Mutating a nanobody against a Pseudomonas stress-response A/B barrel protein

The starting design was a 123-residue nanobody (VHH) directed at a stress-response A/B barrel domain-containing protein from Pseudomonas. All structures and binding effects here were computed, and would need confirming by experiment.

Target sequence: MSVHSVIIVWLKEPTNEEHIARLTRACESLRDIPGVREVRFGPRAELDRVSPADDTFDFGTIVTFDSLQAARDYGPHPIHQQAAQVNLQLVERFHSFYFET

Starting nanobody: QVQLQESGGGLVQAGDSLRLSCAASGRISIDTALGWFRQAPGKEREFVAASFFPLVYADSVKGRFTISRNNAKNTVYLQMNSLKPEDTAVYYCVAGQFTRFDYLYKPEEYDYWGQGTQVTVSS

Computed backbone of the complex, before any changes:
């Protein structure tokens, strides 16, 4: 069983490349947290068509965990807390979802 | 519906430590922010700390106060070290849901409030 965290983010300054670089480094660091199997992240994909999909967000992150307990332990982990501080400074709005497979 | 009950307040000397607890009744999700505000006599309610996505602290308490959370017991704690007379206030436990980080600092954005516990720090 795998648990997935999906974070959809609206940035305060979405065209600020230094902010994107900081967010990217924060996402990369999450791979070092015990129980994290995979981290995928990046800017909103530009679709070539009219779609009901939300196209207003700036950046997405998916973190996959080995177990529900790994997801619970992730929150307080120091690496996650440091990454969360980057989000605190750079992110205007977000939505967070957890689901399992 | 969530109810919050603080405990652990009291009278201490400057430099002492004190630990506040807040027990939540009802269902608290892992994504619920649990935190603390305080209000000194004649002042506005002031953000102290929140346990949420990030752990967040007011500048005036950073390095001295530590927030922690036990999800199995639906309880949040505030460890207050190196207390100063300026920390004298009623401390309120709060709970809320957020999609913006700047809302963590705003008392009006929290849906649930405890009744408060008095902390008094004498010089």
């Amino acid at each position: 069983m795998s648990v997935h965290s999906v974070i959809i983010v609206w940035l305060k300054e979405p065209t600020n490349e230094e902010h994107i670089a900081r967010l990217t480094r924060a996402c990369e660091s999450l791979r070092d947290i015990p129980g994290v199997r995979e981290v995928r992240f990046g800017p909103r994909a530009e679709l070539d068509r009219v779609s009901p999909a939300d196209d207003t967000f700036d950046f997405g992150t998916i973190v996959t965990f080995d177990s529900l307990q790994a997801a619970r332990d992730y929150g307080p982990h120091p690496i996650h807390q440091q990454a969360a501080q980057v989000n605190l400074q750079l992110v205007e709005r977000f939505h967070s979802f957890y689901f399992e497979t | 519906q969530v109810q919050l009950q603080e405990s652990g307040g009291g009278l201490v000397q400057a430099g002492d430590s004190l630990r506040l607890s807040c027990a939540a009744s009802g269902r608290i999700s892992i994504d619920t922010a649990l935190g603390w505000f305080r209000q000194a006599p004649g002042k506005e309610r002031e953000f102290v700390a929140a346990s949420f996505f990030p752990l967040v602290y007011a500048d005036s308490v950073k390095g001295r106060f530590t927030i922690s959370r036990n999800n199995a017991k639906n309880t949040v704690y505030l460890q207050m070290n190196s207390l100063k007379p300026e920390d004298t206030a009623v401390y309120y436990c709060v709970a809320g849901q957020f999609t913006r980080f700047d809302y963590l600092y705003k008392p009006e954005e929290y849906d649930y409030w405890g009744q408060g516990t008095q902390v008094t720090v004498s010089s």

Numbering runs sequentially along each chain, without an antibody scheme. The nanobody sat across a helical surface and a neighbouring strand of the target. In CDR1, I30 rested against target R72. In CDR2, F52 met target F94, F53 met I7 and H80, P54 met A84 and V56 met L88, while backbone hydrogen bonds joined F53 to Q81 and L55 to Q81 and Q85. In CDR3, T99 paired its backbone with that of target F94, R100 formed a salt bridge with E92, and F101 nestled among N87, L88, V91 and F94. This design served as the first lead.

1. D to K at position 31, in CDR1, gave a far worse predicted binder than the current lead. D31 had only grazed target Y98, yet the mutant had no reliable docked position. The longer, oppositely charged side chain may have been unwelcome, but that faint contact did not explain so large a loss.

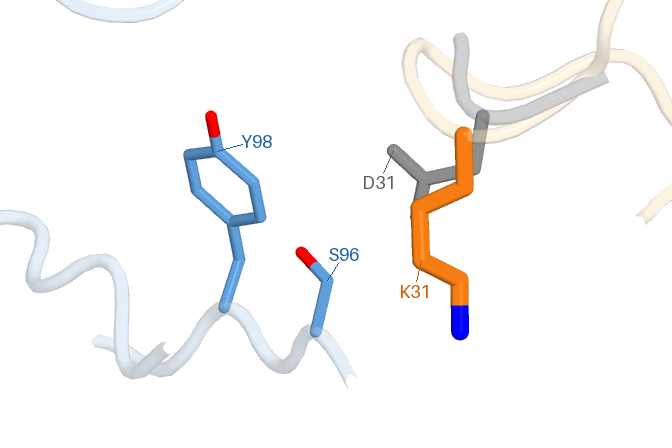
D to K at position 31 near target S96 and Y98, with the old side chain gray, the new one orange and target residues blue. The close-ups each come from a single predicted structure, whose polar contacts are dashed; only those that persist from model to model count as bonds in the text.

2. D to E at position 31 was, in a word, neutral for predicted binding. E31 kept the negative charge and reached a hydrogen bond with target S96, while binder I30 lost contact with target R72. The gain and loss may have cancelled, and the lead stood.

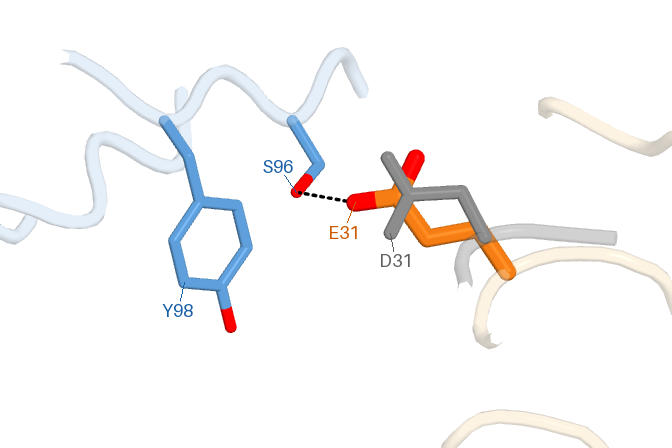
D to E at position 31, with target S96 and Y98.

3. D to S at position 31, with V to T at position 56 in CDR2, was expected to weaken binding greatly. The complex could not be modelled with confidence. Threonine put a hydroxyl where valine had met the hydrophobic target L88, and serine removed a charge, so either could have been responsible.

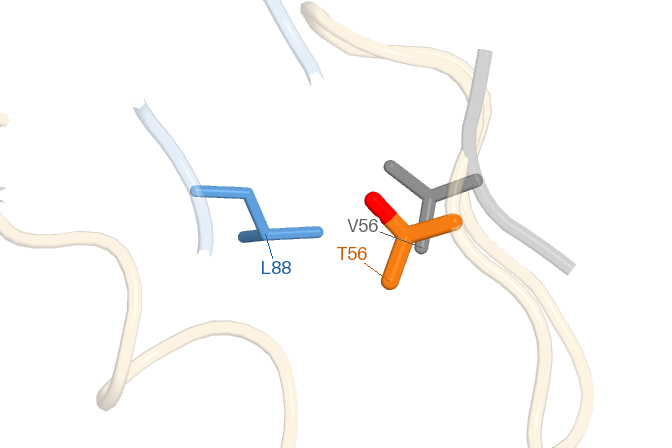
V to T at position 56, with target L88.

4. F to L at position 98, in CDR3, looked like a large step backward in the prediction. No convincing binding mode emerged, although binder F98 had merely brushed target F94. Its ring may have supported the loop's shape, which the interface contacts could not show.

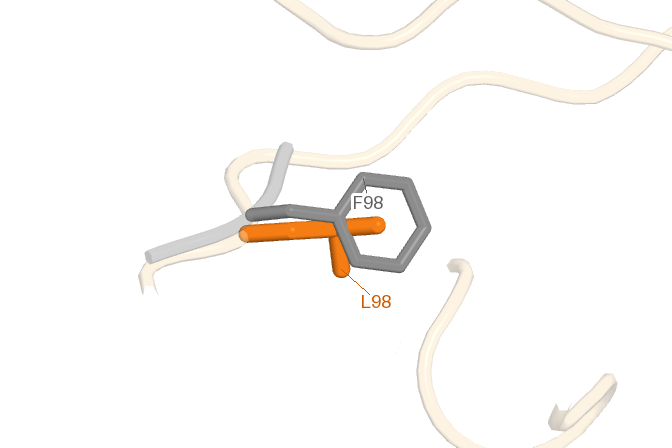
F to L at position 98, with no target residue close enough to be drawn.

5. L to N at position 55, with T to E at position 99, gave a better predicted binder than the current lead. N55 gave up leucine's packing against target Q81 but kept the backbone bonds to Q81 and Q85. E99 retained the pairing with target F94 and the contact with H95, adding a hydrogen bond to that histidine, a natural partner for a carboxylate. Binder F53 and P54 also gained contacts with target F94 and Q85, respectively. Neither mutation could be credited alone, and both were carried forward.

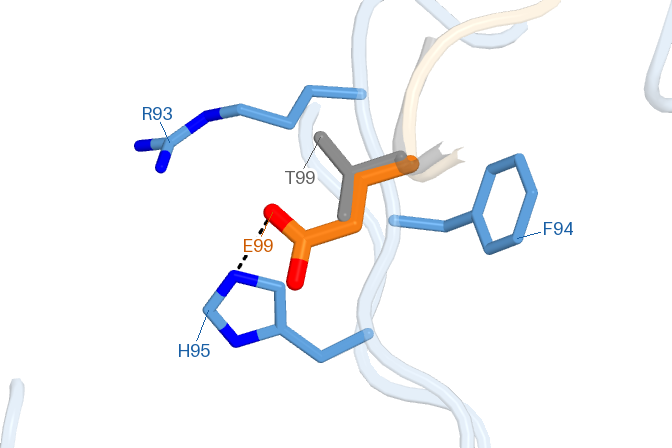
T to E at position 99, with target R93, F94 and H95.

6. D to P at position 31, with F to L at position 53, came out far worse in the prediction. In the current lead D31 hydrogen-bonded to target S96 and lay against Y98, whereas proline held no lasting contact. L53 kept target Q81 and F94 but no longer reached H80. Either loss could have mattered.

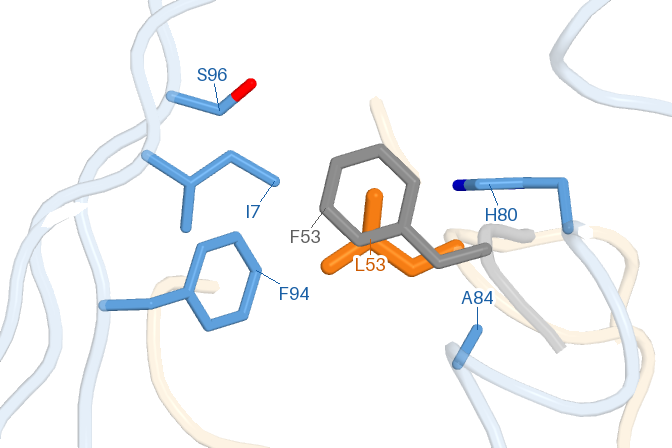
F to L at position 53, with target I7, H80, A84, F94 and S96.

7. F to Y at position 53, with P to G at position 54, was predicted to weaken binding sharply. The docking became uncertain. The added hydroxyl may have fitted poorly between target H80 and F94, or glycine may have loosened the loop while removing the ring that met target A84 and Q85.

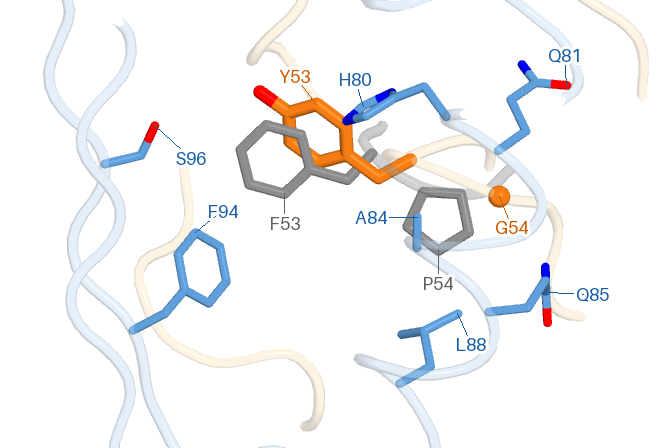
F to Y at position 53 and P to G at position 54, with target residues including H80, A84, Q85 and F94.

8. F to R at position 101 looked like a major setback for predicted binding. The mutant found no dependable placement. F101 had sat among target N87, L88, V91 and F94, a mostly hydrophobic pocket that probably could not accommodate a charge.

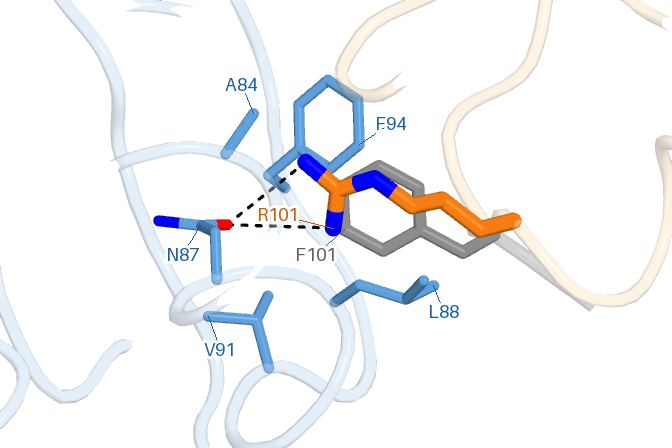
F to R at position 101, with target A84, N87, L88, V91 and F94.

9. I to E at position 30, with P to Y at position 54, made a far worse predicted binder than the current lead. No trustworthy complex resulted. Glutamate replaced a hydrophobic side chain lying against target A71, R72 and Y98, and tyrosine brought bulk to the helix at A84 and Q85. Their effects could not be separated.

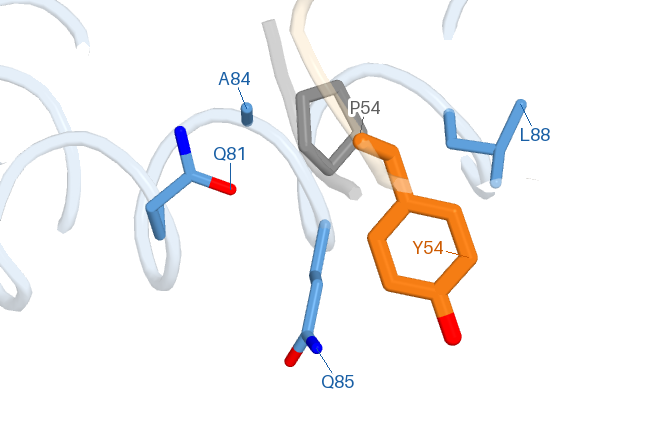
P to Y at position 54, with target Q81, A84, Q85 and L88.

10. D to E at position 31, with R to G at position 100, was computed to be about neutral. E31 preserved the contacts with target S96 and Y98. G100 lost the salt bridge to target E92 and the packing against R93, only skimming E92 and F94. That bridge therefore seemed dispensable, at least alongside E31. The lead was unchanged.

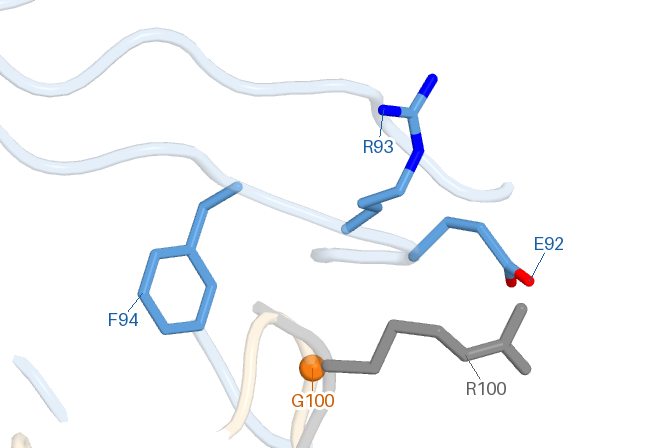
R to G at position 100, with target E92, R93 and F94.

11. E to K at position 99 was expected to weaken binding. K99 still paired with the backbone of target F94 and touched H95, but the hydrogen bond to H95 disappeared. With target R93 also nearby, the site appeared to prefer an acidic side chain to a basic one.

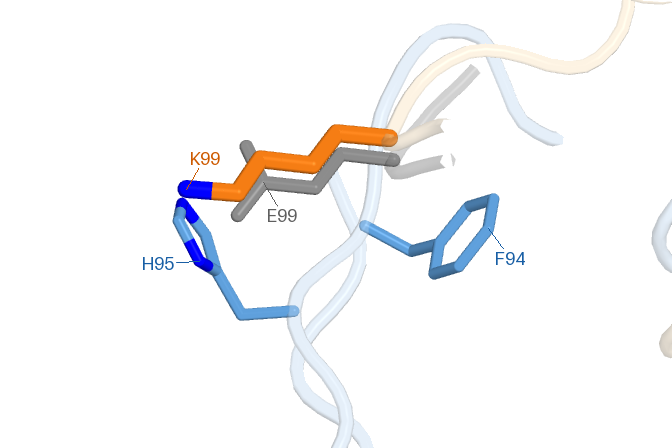
E to K at position 99, with target F94 and H95.

12. E to V at position 99, with R to D at position 100, looked like a steep decline in the model. V99 kept the backbone pairing but traded target H95 for contact with R93. D100 lost the salt bridge and scarcely reached target E92 and F94. Since glycine had been tolerated there, the cost may have come from losing H95, placing an acid near E92, or both.

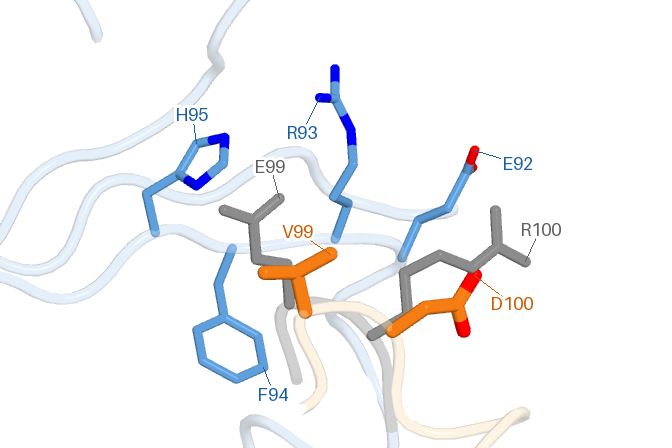
E to V at position 99 and R to D at position 100, with target E92, R93, F94 and H95.

13. F to Y at position 101 gave a better predicted binder than the current lead. Tyrosine kept the ring contacts with target N87, L88, V91 and F94, and its hydroxyl plausibly suited the pocket's polar edge. CDR2 also shifted. Binder F52 took over the backbone bond to target Q81 from F53, F53 exchanged target F94 for G75, and N55 lost its bond to Q85. These mixed changes did not clearly explain the gain. Y101 was carried forward.

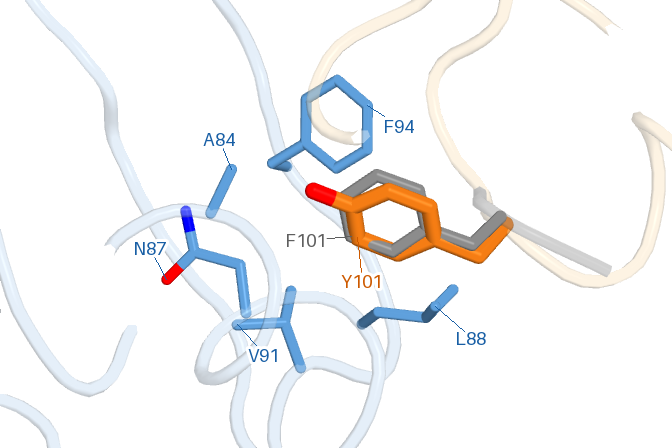
F to Y at position 101, with target A84, N87, L88, V91 and F94.

14. N to H at position 55 was, in short, worse for predicted binding. H55 kept the backbone bond to target Q81 and added packing there, but binder D31 lost target Y98. The ring may have nudged the nanobody out of position.

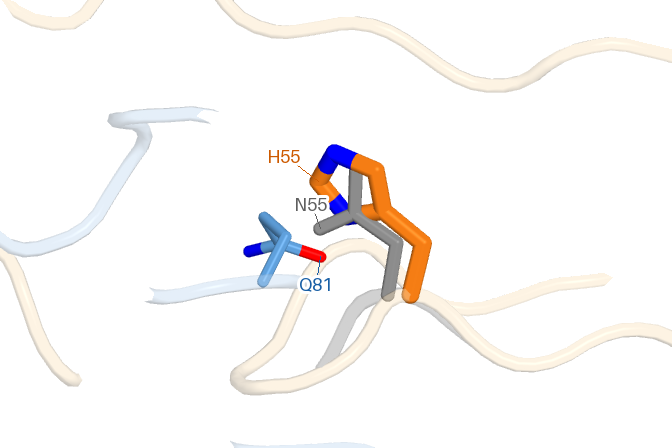
N to H at position 55, with target Q81.

15. D to N at position 31, with P to A at position 54, was predicted to weaken binding. N31 bonded to both the side chain and backbone of target S96 but left Y98. A54 kept proline's contacts with target A84, Q85 and L88. Binder F53 and N55 regained backbone bonds to target Q81 and Q85, while F52 lost Q81, F53 lost G75 and Y101 lost N87. The missing charge or a more flexible loop could have been the cause.

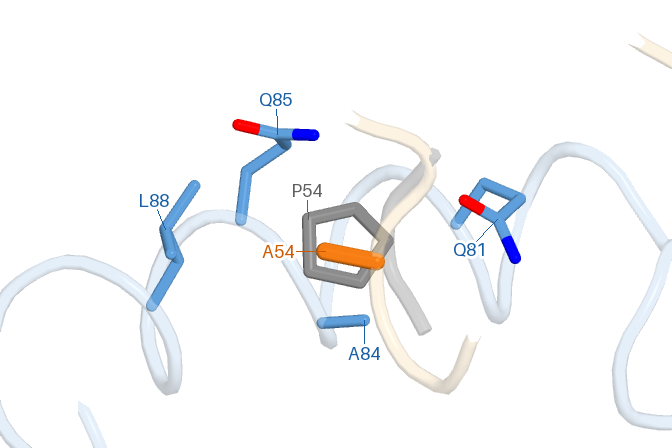
P to A at position 54, with target Q81, A84, Q85 and L88.

16. N to Y at position 55 looked like a large step backward in the prediction. Y55 kept its backbone bond and leaned against target P76 and Q81, but binder I30, F52 and V56 lost target R72, Q81 and L88, respectively. As with histidine, a ring here seemed to gain local contact at the expense of the wider fit.

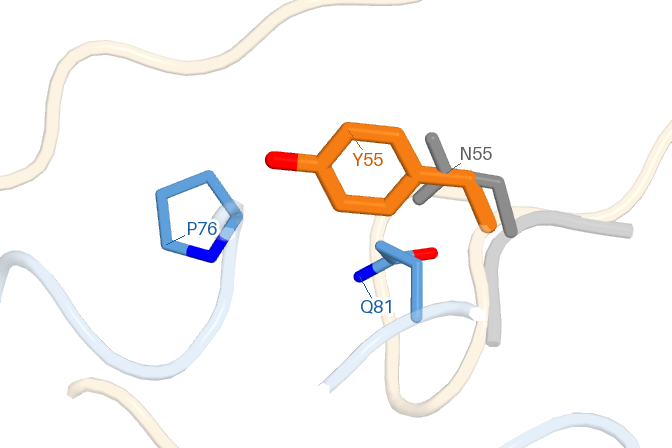
N to Y at position 55, with target P76 and Q81.

17. F to L at position 52 gave a better predicted binder than the current lead. L52 kept the backbone bond to target Q81 but no longer touched F94. Binder F53 moved from target G75 and H80 to I7 and gained a backbone bond to N87, while D31 shifted its packing from target Y98 to S96. The smaller side chain may have let its neighbour settle more closely. L52 was carried forward.

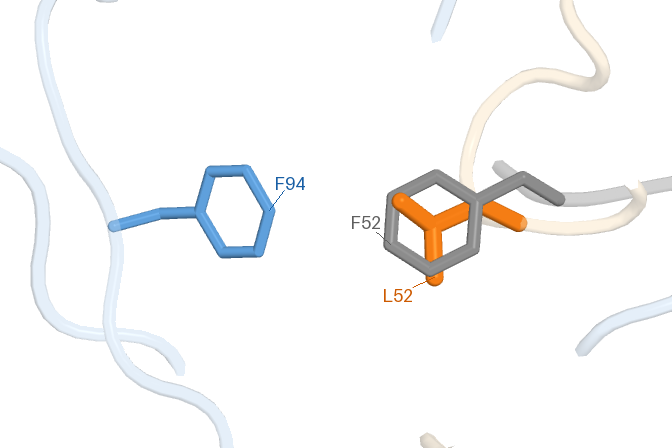
F to L at position 52, with target F94.

The mutant from that last step was the best overall, combining L52, N55, E99 and Y101. It was predicted to bind far better than the starting design, with a confidently modelled interface. In that model, binder E99 also formed a salt bridge with target R93, Y101 hydrogen-bonded to target N87, and framework N71 bonded to the backbone of target R72.

Final nanobody: QVQLQESGGGLVQAGDSLRLSCAASGRISIDTALGWFRQAPGKEREFVAASLFPNVYADSVKGRFTISRNNAKNTVYLQMNSLKPEDTAVYYCVAGQFERYDYLYKPEEYDYWGQGTQVTVSS

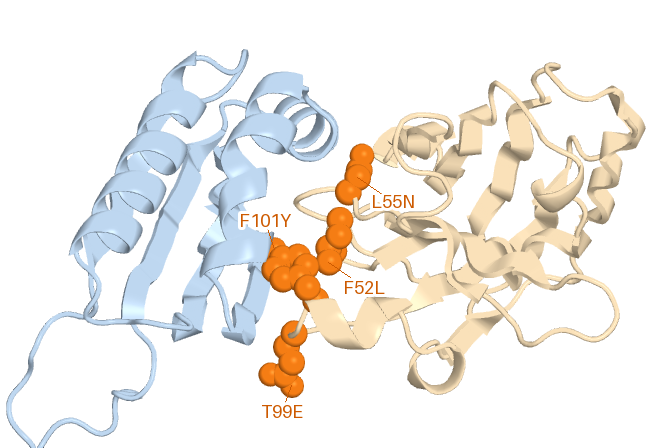
The whole final complex, with the target pale blue, the nanobody pale orange and side chains that differ from the start as orange spheres.

For this target, the predictions favored an aromatic ring at binder position 101, preferably tyrosine, in the pocket formed by target N87, L88, V91 and F94. They favored glutamate at 99, pairing with the backbone of target F94 and engaging H95 and R93. In CDR2 they favored leucine at 52 and a compact asparagine at 55, both bonding to target Q81 through the backbone. An acidic side chain suited position 31 near target S96, and F98 was worth keeping despite its slight contact. Binder I30, F53, P54 and V56 supplied nonpolar packing and seemed best retained, although each was changed only in double mutants. The salt bridge from R100 appeared less important. The predictions disfavored positive charge at 31, 99 and 101, and aromatic rings at 55.